# A minibinder at a helical surface of triosephosphate isomerase

The binder covers a mostly helical surface of a bacterial triosephosphate isomerase, where nonpolar side chains lie among charged ones and short loops line the edge. The binder has 65 residues and three helices. All structures and binding effects described here come from computation, and none has been measured.

Target sequence: MFKGPAETQAFLDEFEEPAGVDVVLCPPYVSLRSAVATGRTVYAQNVHWEPTGAYTGEVSAEMLLELGVGGALVGHSERRQLFGETDATVARRARTALRAGLGVIACVGETLEQRESGDTELVLKIQVEAIAFAAGGDERLVIAYEPVWAIGTGRTATPAQAQDAHEFIKDLLDVPVLYGGSVKPENAAELLAQDAIDGALVGGASLDPTSFAAICRAASTS

Starting binder: MRITRELIKLAATMTDAEFEEFIRIMENRERLRRDPGVSSVTADRVYDEARDRGEASLRARARRQ

The predicted pose of the binder on its target:
């Protein structure tokens, strides 16, 4: 999800948001002000758990609230994989964001190695439990299931695999659960038709307003 | 193990100190899993035991209040 402020404005000028679907835009920090200015619902791609301090380059929940941002993603697979985020740091971010008044989309998901080893449920249980303790029943919590092996690779979970993982997560914690594998216009309707999939977290396809609108329309007819 | 509505209610009452204890337990699991001298089975067992004690302590506090 990479767009500067001018690119974000060009996207939003073209993007036709369908009725009957909750759409949340998650632009990078530099584009948050531009996105909020359009009156759309905007979440940041991260949030730091400390309110102030020696955390150069980090953005606090209070900073996001001042911009008019409605919430934040925490624990996105890329941050877990590339920036050392752990279940503990994700829980801290989620707790701080929710207590400050932000909504949270908390990302969980197993790696290919974990799935092939038969560890998917154990991994998800630990991840979801950490988030649940952090949230304490806050209604603004949403979970996104991102099978790490399916993000940005052209691979996606089969509808049955996604349904099974979503059912497991929803049995652990009764909150909305979004599917965050490689969702595209071509597969969105089949994925979103699954009973346990409450929506999508869209990565690469969200960079194109036509593709993103098509995915949103698939959600509205499911 | 399900995360029950009762457990969610308990988590909602969790003090900052209790939350930090659960954070410490999770951080210790990650430290042990990175330790080449500790099997993943041992690291997960240590986590499960500590987590269960933490949950029991939280439940005991809630009953007193």
């Amino acid at each position: 999800m990479f767009k500067g402020p001018a690119e974000t404005q060009a996207f939003l000028d073209e993007f036709e948001e369908p009725a009957g679907v909750d759409v949340v835009l998650c632009p990078p920090y530099v584009s948050l002000r531009s996105a909020v200015a359009t009156g759309r619902t905007v979440y940041a791609q991260n949030v730091h758990w400390e309110p102030t301090g020696a955390y150069t380059g980090e953005v606090s929940a209070e900073m996001l609230l001042e911009l008019g941002v409605g919430g934040a993603l925490v624990g996105h697979s890329e941050r877990r994989q590339l920036f050392g985020e752990t279940d503990a740091t994700v829980a801290r971010r989620a707790r701080t964001a929710l207590r400050a008044g932000l909504g949270v989309i908390a990302c969980v998901g197993e790696t290919l190695e974990q799935r092939e080893s038969g560890d998917t449920e154990l991994v998800l249980k630990i991840q979801v439990e950490a988030i649940a303790f952090a949230a304490g029943g806050d209604e603004r919590l949403v979970i996104a299931y991102e099978p790490v092996w399916a993000i940005g690779t052209g691979r996606t979970a089969t509808p049955a695999q996604a349904q099974d993982a979503h059912e497991f997560i929803k049995d652990l914690l009764d909150v909305p659960v979004l599917y965050g594998g490689s969702v595209k216009p071509e597969n969105a309707a089949e994925l979103l038709a699954q009973d346990a999939i409450d929506g999508a977290l869209v990565g690469g396809a969200s960079l194109d307003p036509t593709s993103f609108a098509a995915i949103c329309r698939a959600a509205s007819t499911s | 193990m399900r995360i029950t509505r009762e457990l969610i209610k308990l988590a909602a009452t969790m003090t900052d100190a209790e939350f930090e204890e659960f954070i410490r337990i999770m951080e210790n699991r990650e430290r042990l899993r990175r330790d080449p001298g500790v099997s993943s089975v041992t690291a997960d067992r240590v986590y499960d035991e500590a987590r269960d004690r933490g949950e029991a302590s939280l439940r005991a506090r809630a009953r007193r209040q």

Binder helix 1 lies against target F133, G136 and L173. Helix 2 runs along the target from T86 to R99 and also reaches I126, A130 and F133, while helix 3 meets target E129 and F133. Each variant is built on and compared with the template, the best design so far, which is initially the starting binder.

## The acidic side of helix 2 and the N-terminal loop

E20→Y and E30→Q replace two glutamates in binder helix 2. E20 forms a salt bridge with target R92, while E30 rests on target T86, near the like charge of D87. The binder bearing both is predicted to underperform the template. It has no reliable placement on the target, but losing the salt bridge may cost more than easing the repulsion returns.

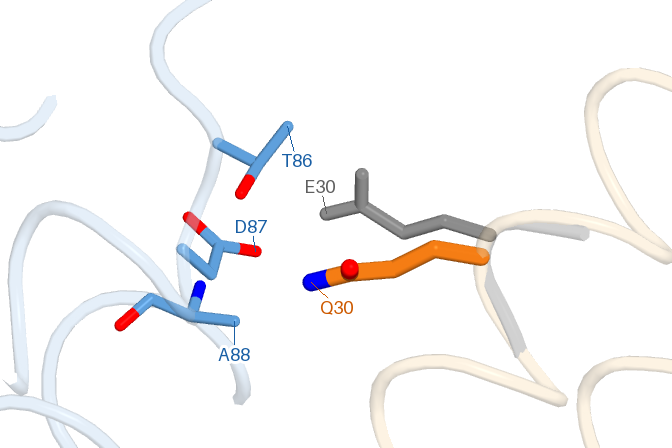
E30→Q laid onto the template's pose near target T86, D87 and A88, with the old side chain gray, the new one orange and target residues blue. In every panel, a dashed line is a polar contact in that particular model; a bond that most other predictions lack is treated as absent in the text.

I3→M alters a loop residue nestled against target V128, E129, A132 and L172, and Y47→L removes a hydrogen bond from helix 3 to target E129. Once both substitutions are made, the modelled interaction is undermined. The new contacts are uncertain. Leucine lacks tyrosine's hydroxyl and methionine is more flexible than isoleucine, so either could contribute.

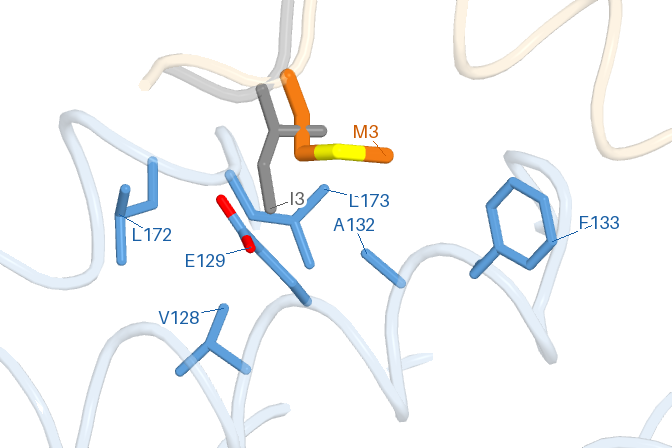
I3→M beside target V128, E129, A132 and L172.

R24→E reverses a charge on helix 2, at a position with no lasting target contact. Should it be adopted, the target is expected to be held about as tightly, so the template stays. Glutamate finds no steady partner either, which probably explains the tolerance.

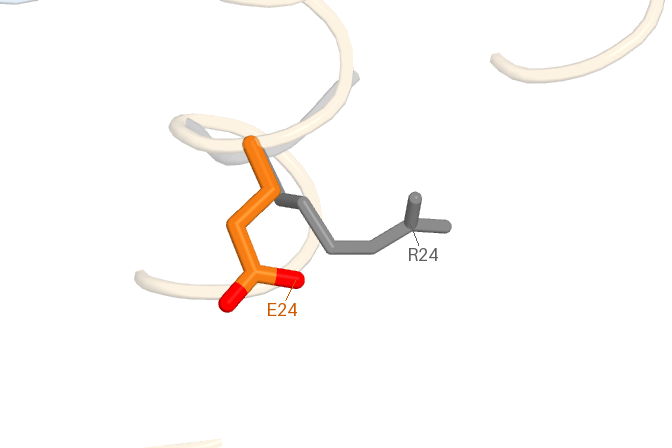
R24→E, with no target residue near enough to draw.

M1→I changes a residue that only grazes target K125, and E20→I removes a salt bridge to target R92. This pair versus the template: far weaker in the prediction. No dependable pose emerges. Isoleucine cannot pair with arginine, making position 20 a plausible cause, though the two effects are not separated.

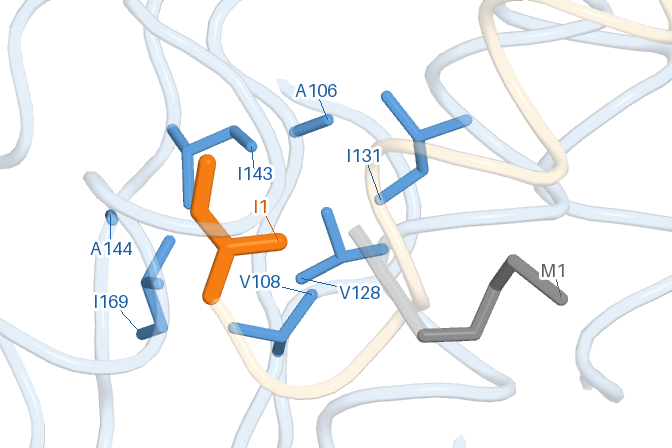
M1→I laid onto the template's pose, with target residues including V108, V128, I131 and I169.

E27→Y replaces the other helix 2 glutamate that pairs with target R92. One would expect this variant to bind far more weakly than the template. Where the tyrosine settles is unclear, but the substitution stands alone, suggesting that a bulky neutral ring is a poor replacement for a carboxylate beside this arginine.

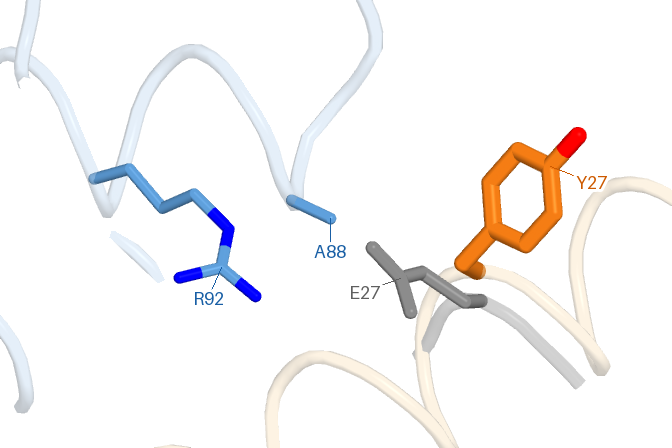
E27→Y superimposed on the template's pose near target A88 and R92.

## The F133 patch and the neighbouring target helix

L7→P and A11→G change two helix 1 residues that lean on target F133. In this variant, predicted recognition of the target is poorer than in the template. Its binding geometry is unresolved. Proline and glycine both tend to destabilize helices, and glycine offers the ring no side chain, so shape and packing may both suffer.

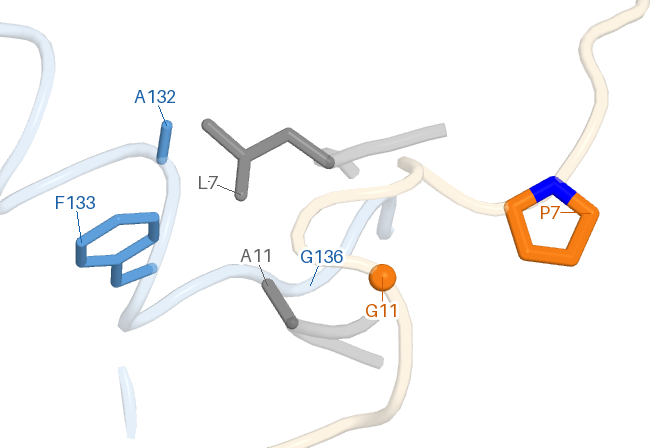
L7→P and A11→G laid onto the template's pose beside target A132, F133 and G136.

E30→F puts an aromatic ring where the binder's glutamate touches target T86 and approaches D87. The binder bearing it is computed to underperform the template. With no trustworthy pose, the cause is open. Phenylalanine may be too large or too nonpolar for this polar edge, and removing the like charge is apparently not enough to help.

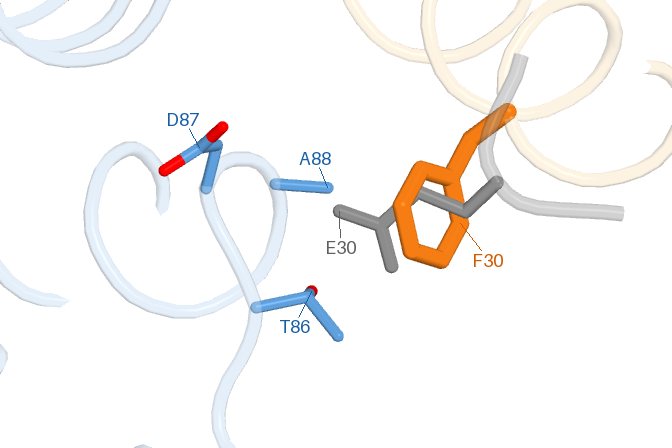
E30→F superimposed on the template's pose near target T86, D87 and A88.

M1→R introduces a positive side chain where methionine brushes target K125, and F22→W enlarges a helix 2 ring that lies against target F133. Once these are made, the interaction is predicted to weaken. The variant cannot be placed with confidence, but repulsion from the lysine and crowding at F133 are both possible.

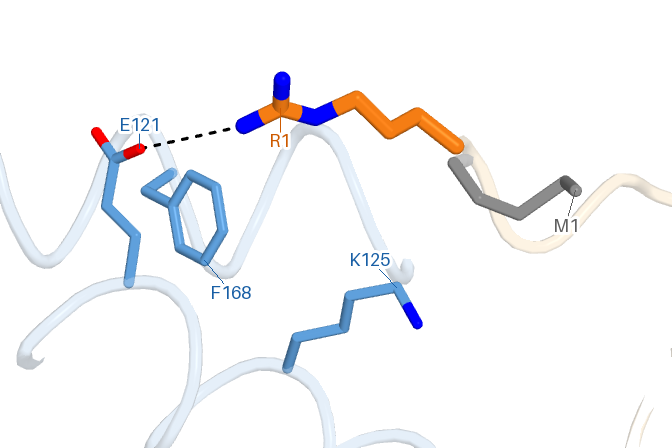
M1→R near target E121, K125 and F168.

E20→R and E27→V remove both of the binder's salt bridges to target R92. Should they be adopted, the target is expected to be held more weakly. No clear pose is available, although an arginine facing R92 would plausibly repel it. The loss is smaller than with E27→Y alone, so charge pairing is unlikely to be the whole explanation.

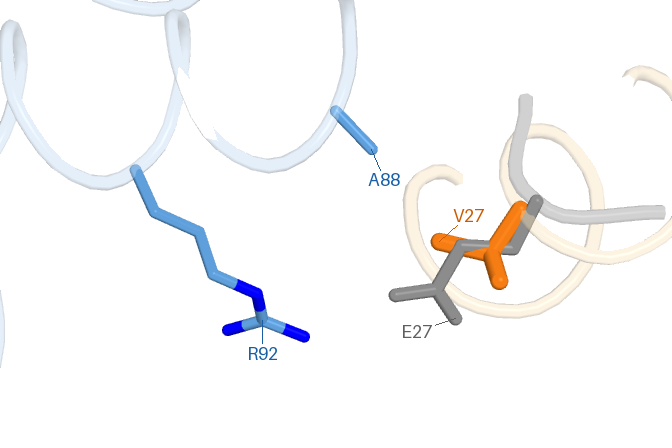
E27→V laid onto the template's pose beside target A88 and R92.

F22→V shrinks a side chain touching target F133, and R51→H replaces a helix 3 arginine that lies along F133 and forms a salt bridge with target E129. These substitutions versus the template: weaker, as modelled. The new contacts are undetermined, but both shorter side chains may leave F133 less covered. The starting binder remains the template.

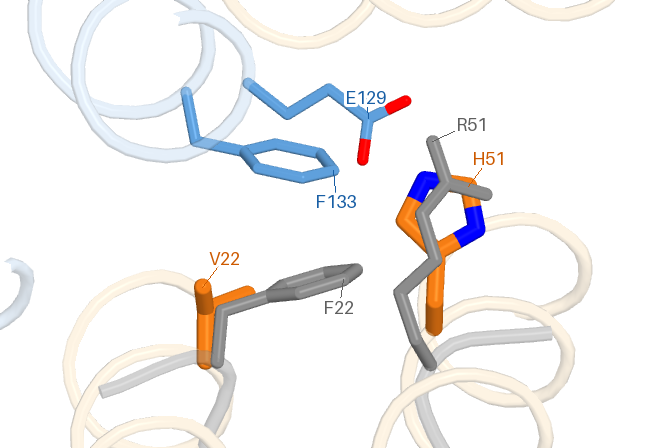
F22→V and R51→H beside target E129 and F133.

## The rim around target L172 and L173

I8→Q makes a helix 1 residue polar where it touches target L173. G54→A adds a methyl group in helix 3, at a position without steady target contact. One would expect this variant to bind more tightly than the template, and both substitutions are carried forward. Binder Q8 keeps L173 and also reaches target G137, while A54 gains no stable contact. Glutamine may suit the loop edge, and alanine may steady its helix, but neither can be credited alone.

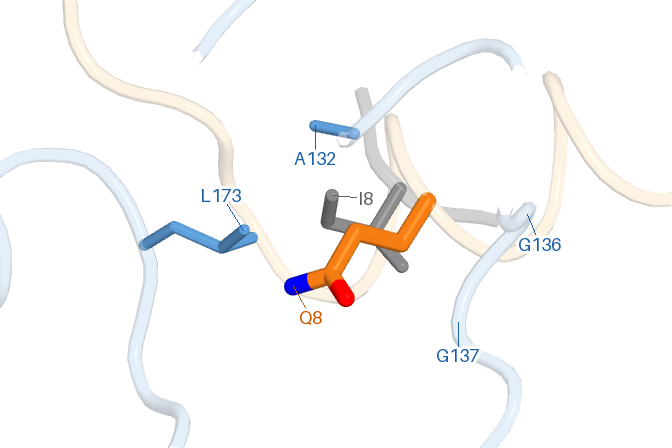
I8→Q among target A132, G136, G137 and L173.

R2→M replaces a loop arginine that hydrogen-bonds to the backbone of target D171 in the starting binder but has no steady partner in the current template. In this variant, computed recognition is about equal to the template's, and the substitution is not kept. M2 is also unengaged. Binder I3 loses target V128, E129 and A132 as binder L7 gains E129, A132 and L172, an exchange that may roughly balance.

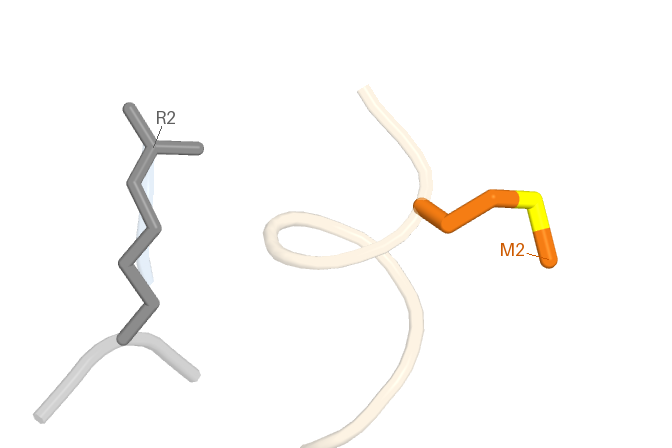
R2→M with the template laid onto the variant's pose and no target residue within drawing range.

M1→E places an acid at the binder's N-terminus, where methionine only skims target L172. The binder bearing it is predicted to underperform the template, which is retained. E1 makes no lasting contact. Binder I3 loses the same partners as in the previous variant, while L7 gains target E129 and A132, and T4 gains target L172. Such similar shifts do not explain the different outcome.

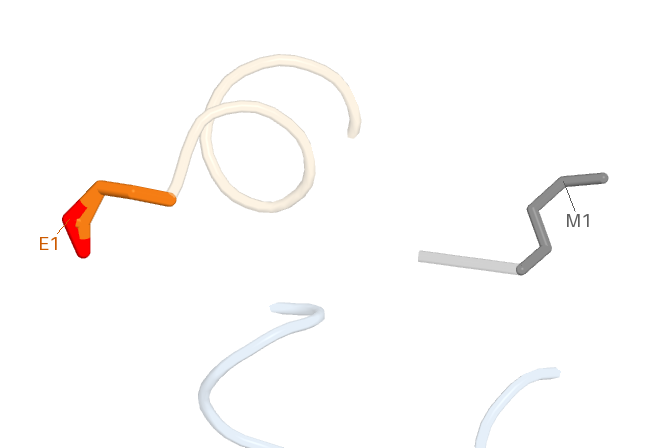
M1→E with the template laid onto the variant's pose and no target residue close enough to show.

Q8→R changes the binder residue against target G137 and L173, and R51→L replaces the arginine that touches target F133 and pairs with E129. Once both are made, the modelled interaction is roughly preserved, and neither is carried forward. R8 retains only L173 and L51 only F133. Binder Y47 gains target I126, while A12 loses target G136. The salt bridge seems dispensable here, perhaps because leucine still covers the ring, though R8 could be compensating.

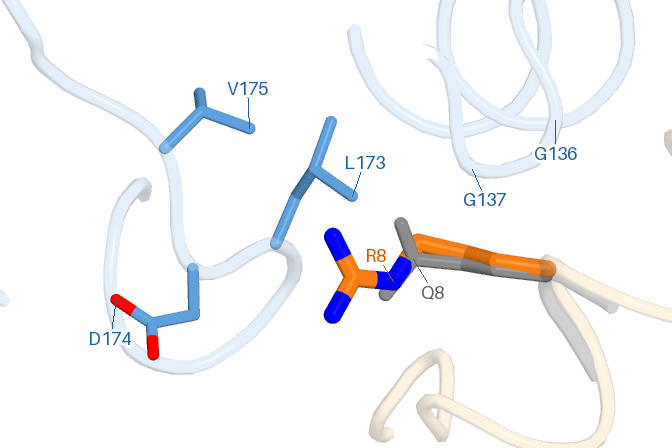
Q8→R near target G136, G137, L173 and D174.

## The nonpolar centre at target A130 and F133

A11→L enlarges a small helix 1 side chain facing target F133. Should it be adopted, the target is predicted to be held far more tightly, and this variant becomes the template. L11 still meets F133 and probably fills the space beside the ring more fully. The binder's N-terminal region also rearranges, which may contribute. M1 reaches target D174, and R2 touches target L172 and pairs with E129, while I3 leaves target V128 and L172, and L7 leaves F133.

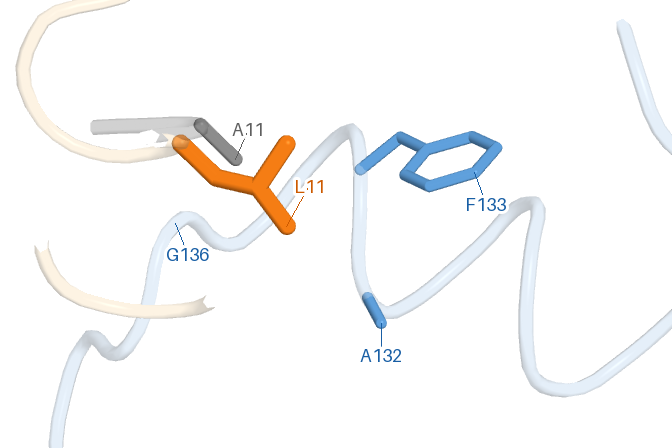
A11→L beside target A132, F133 and G136.

M26→L changes a helix 2 residue seated against target D87, A88 and A130, and E55→V replaces a helix 3 glutamate that scarcely reaches target F133. This pair versus the template: stronger in the prediction, and both are kept. L26 has the same partners as methionine, and V55 now sits against F133. Binder F22 gains target A130, and M1 trades target D174 for a backbone hydrogen bond with E129, while R2 releases E129 and L172. Valine may suit the aromatic ring better than an acid does, and leucine may fill its site with less flexibility, but their shares are unknown.

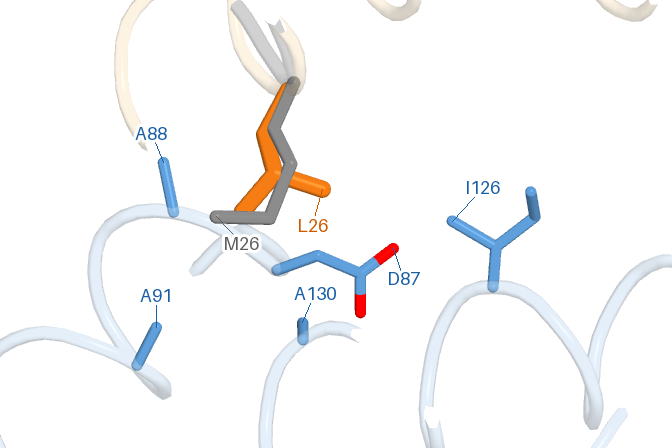
M26→L among target D87, A88, A91, I126 and A130.

## The whole interface

The best design of the series carries I8→Q, A11→L, M26→L, G54→A and E55→V. It has a confidently modelled interface and is predicted to bind far better than the starting binder.

Final binder: MRITRELQKLLATMTDAEFEEFIRILENRERLRRDPGVSSVTADRVYDEARDRAVASLRARARRQ

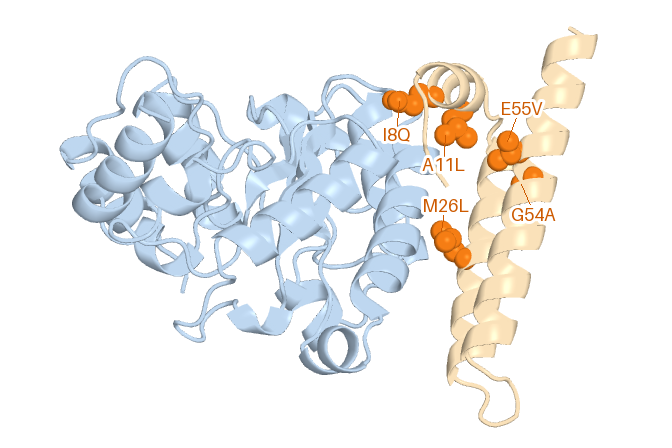
The final complex, with the target pale blue, the binder pale orange and side chains that differ from the start as orange spheres.

The predictions favor surrounding target F133 with nonpolar side chains from all three binder helices. Leucine at 11 has the clearest support, since its large gain comes from a single substitution. Phenylalanine at 22 and valine at 55 join it around the ring. They are supported only by paired substitutions, as are glutamine at 8, leucine at 26 and alanine at 54.

Near target R92, the predictions favor glutamate at binder positions 20 and 27. Every variant replacing either fares worse, although E20 is never changed alone and E27 is not among the final design's contacts. Binder D16 pairs with target R95 and R99, and F19 and I23 lie along the same target helix, but these positions are untested. Binder I3 near target L172 and Y47 at target E129 appear worth keeping, while position 51 accepts leucine, at least alongside R8.

Overall, the predictions favor close nonpolar packing at F133 with acidic partners for the target's arginines. They weigh against helix-breaking residues in helix 1, aromatic rings at 27 or 30, glutamate at 1, and giving up the acids that face R92.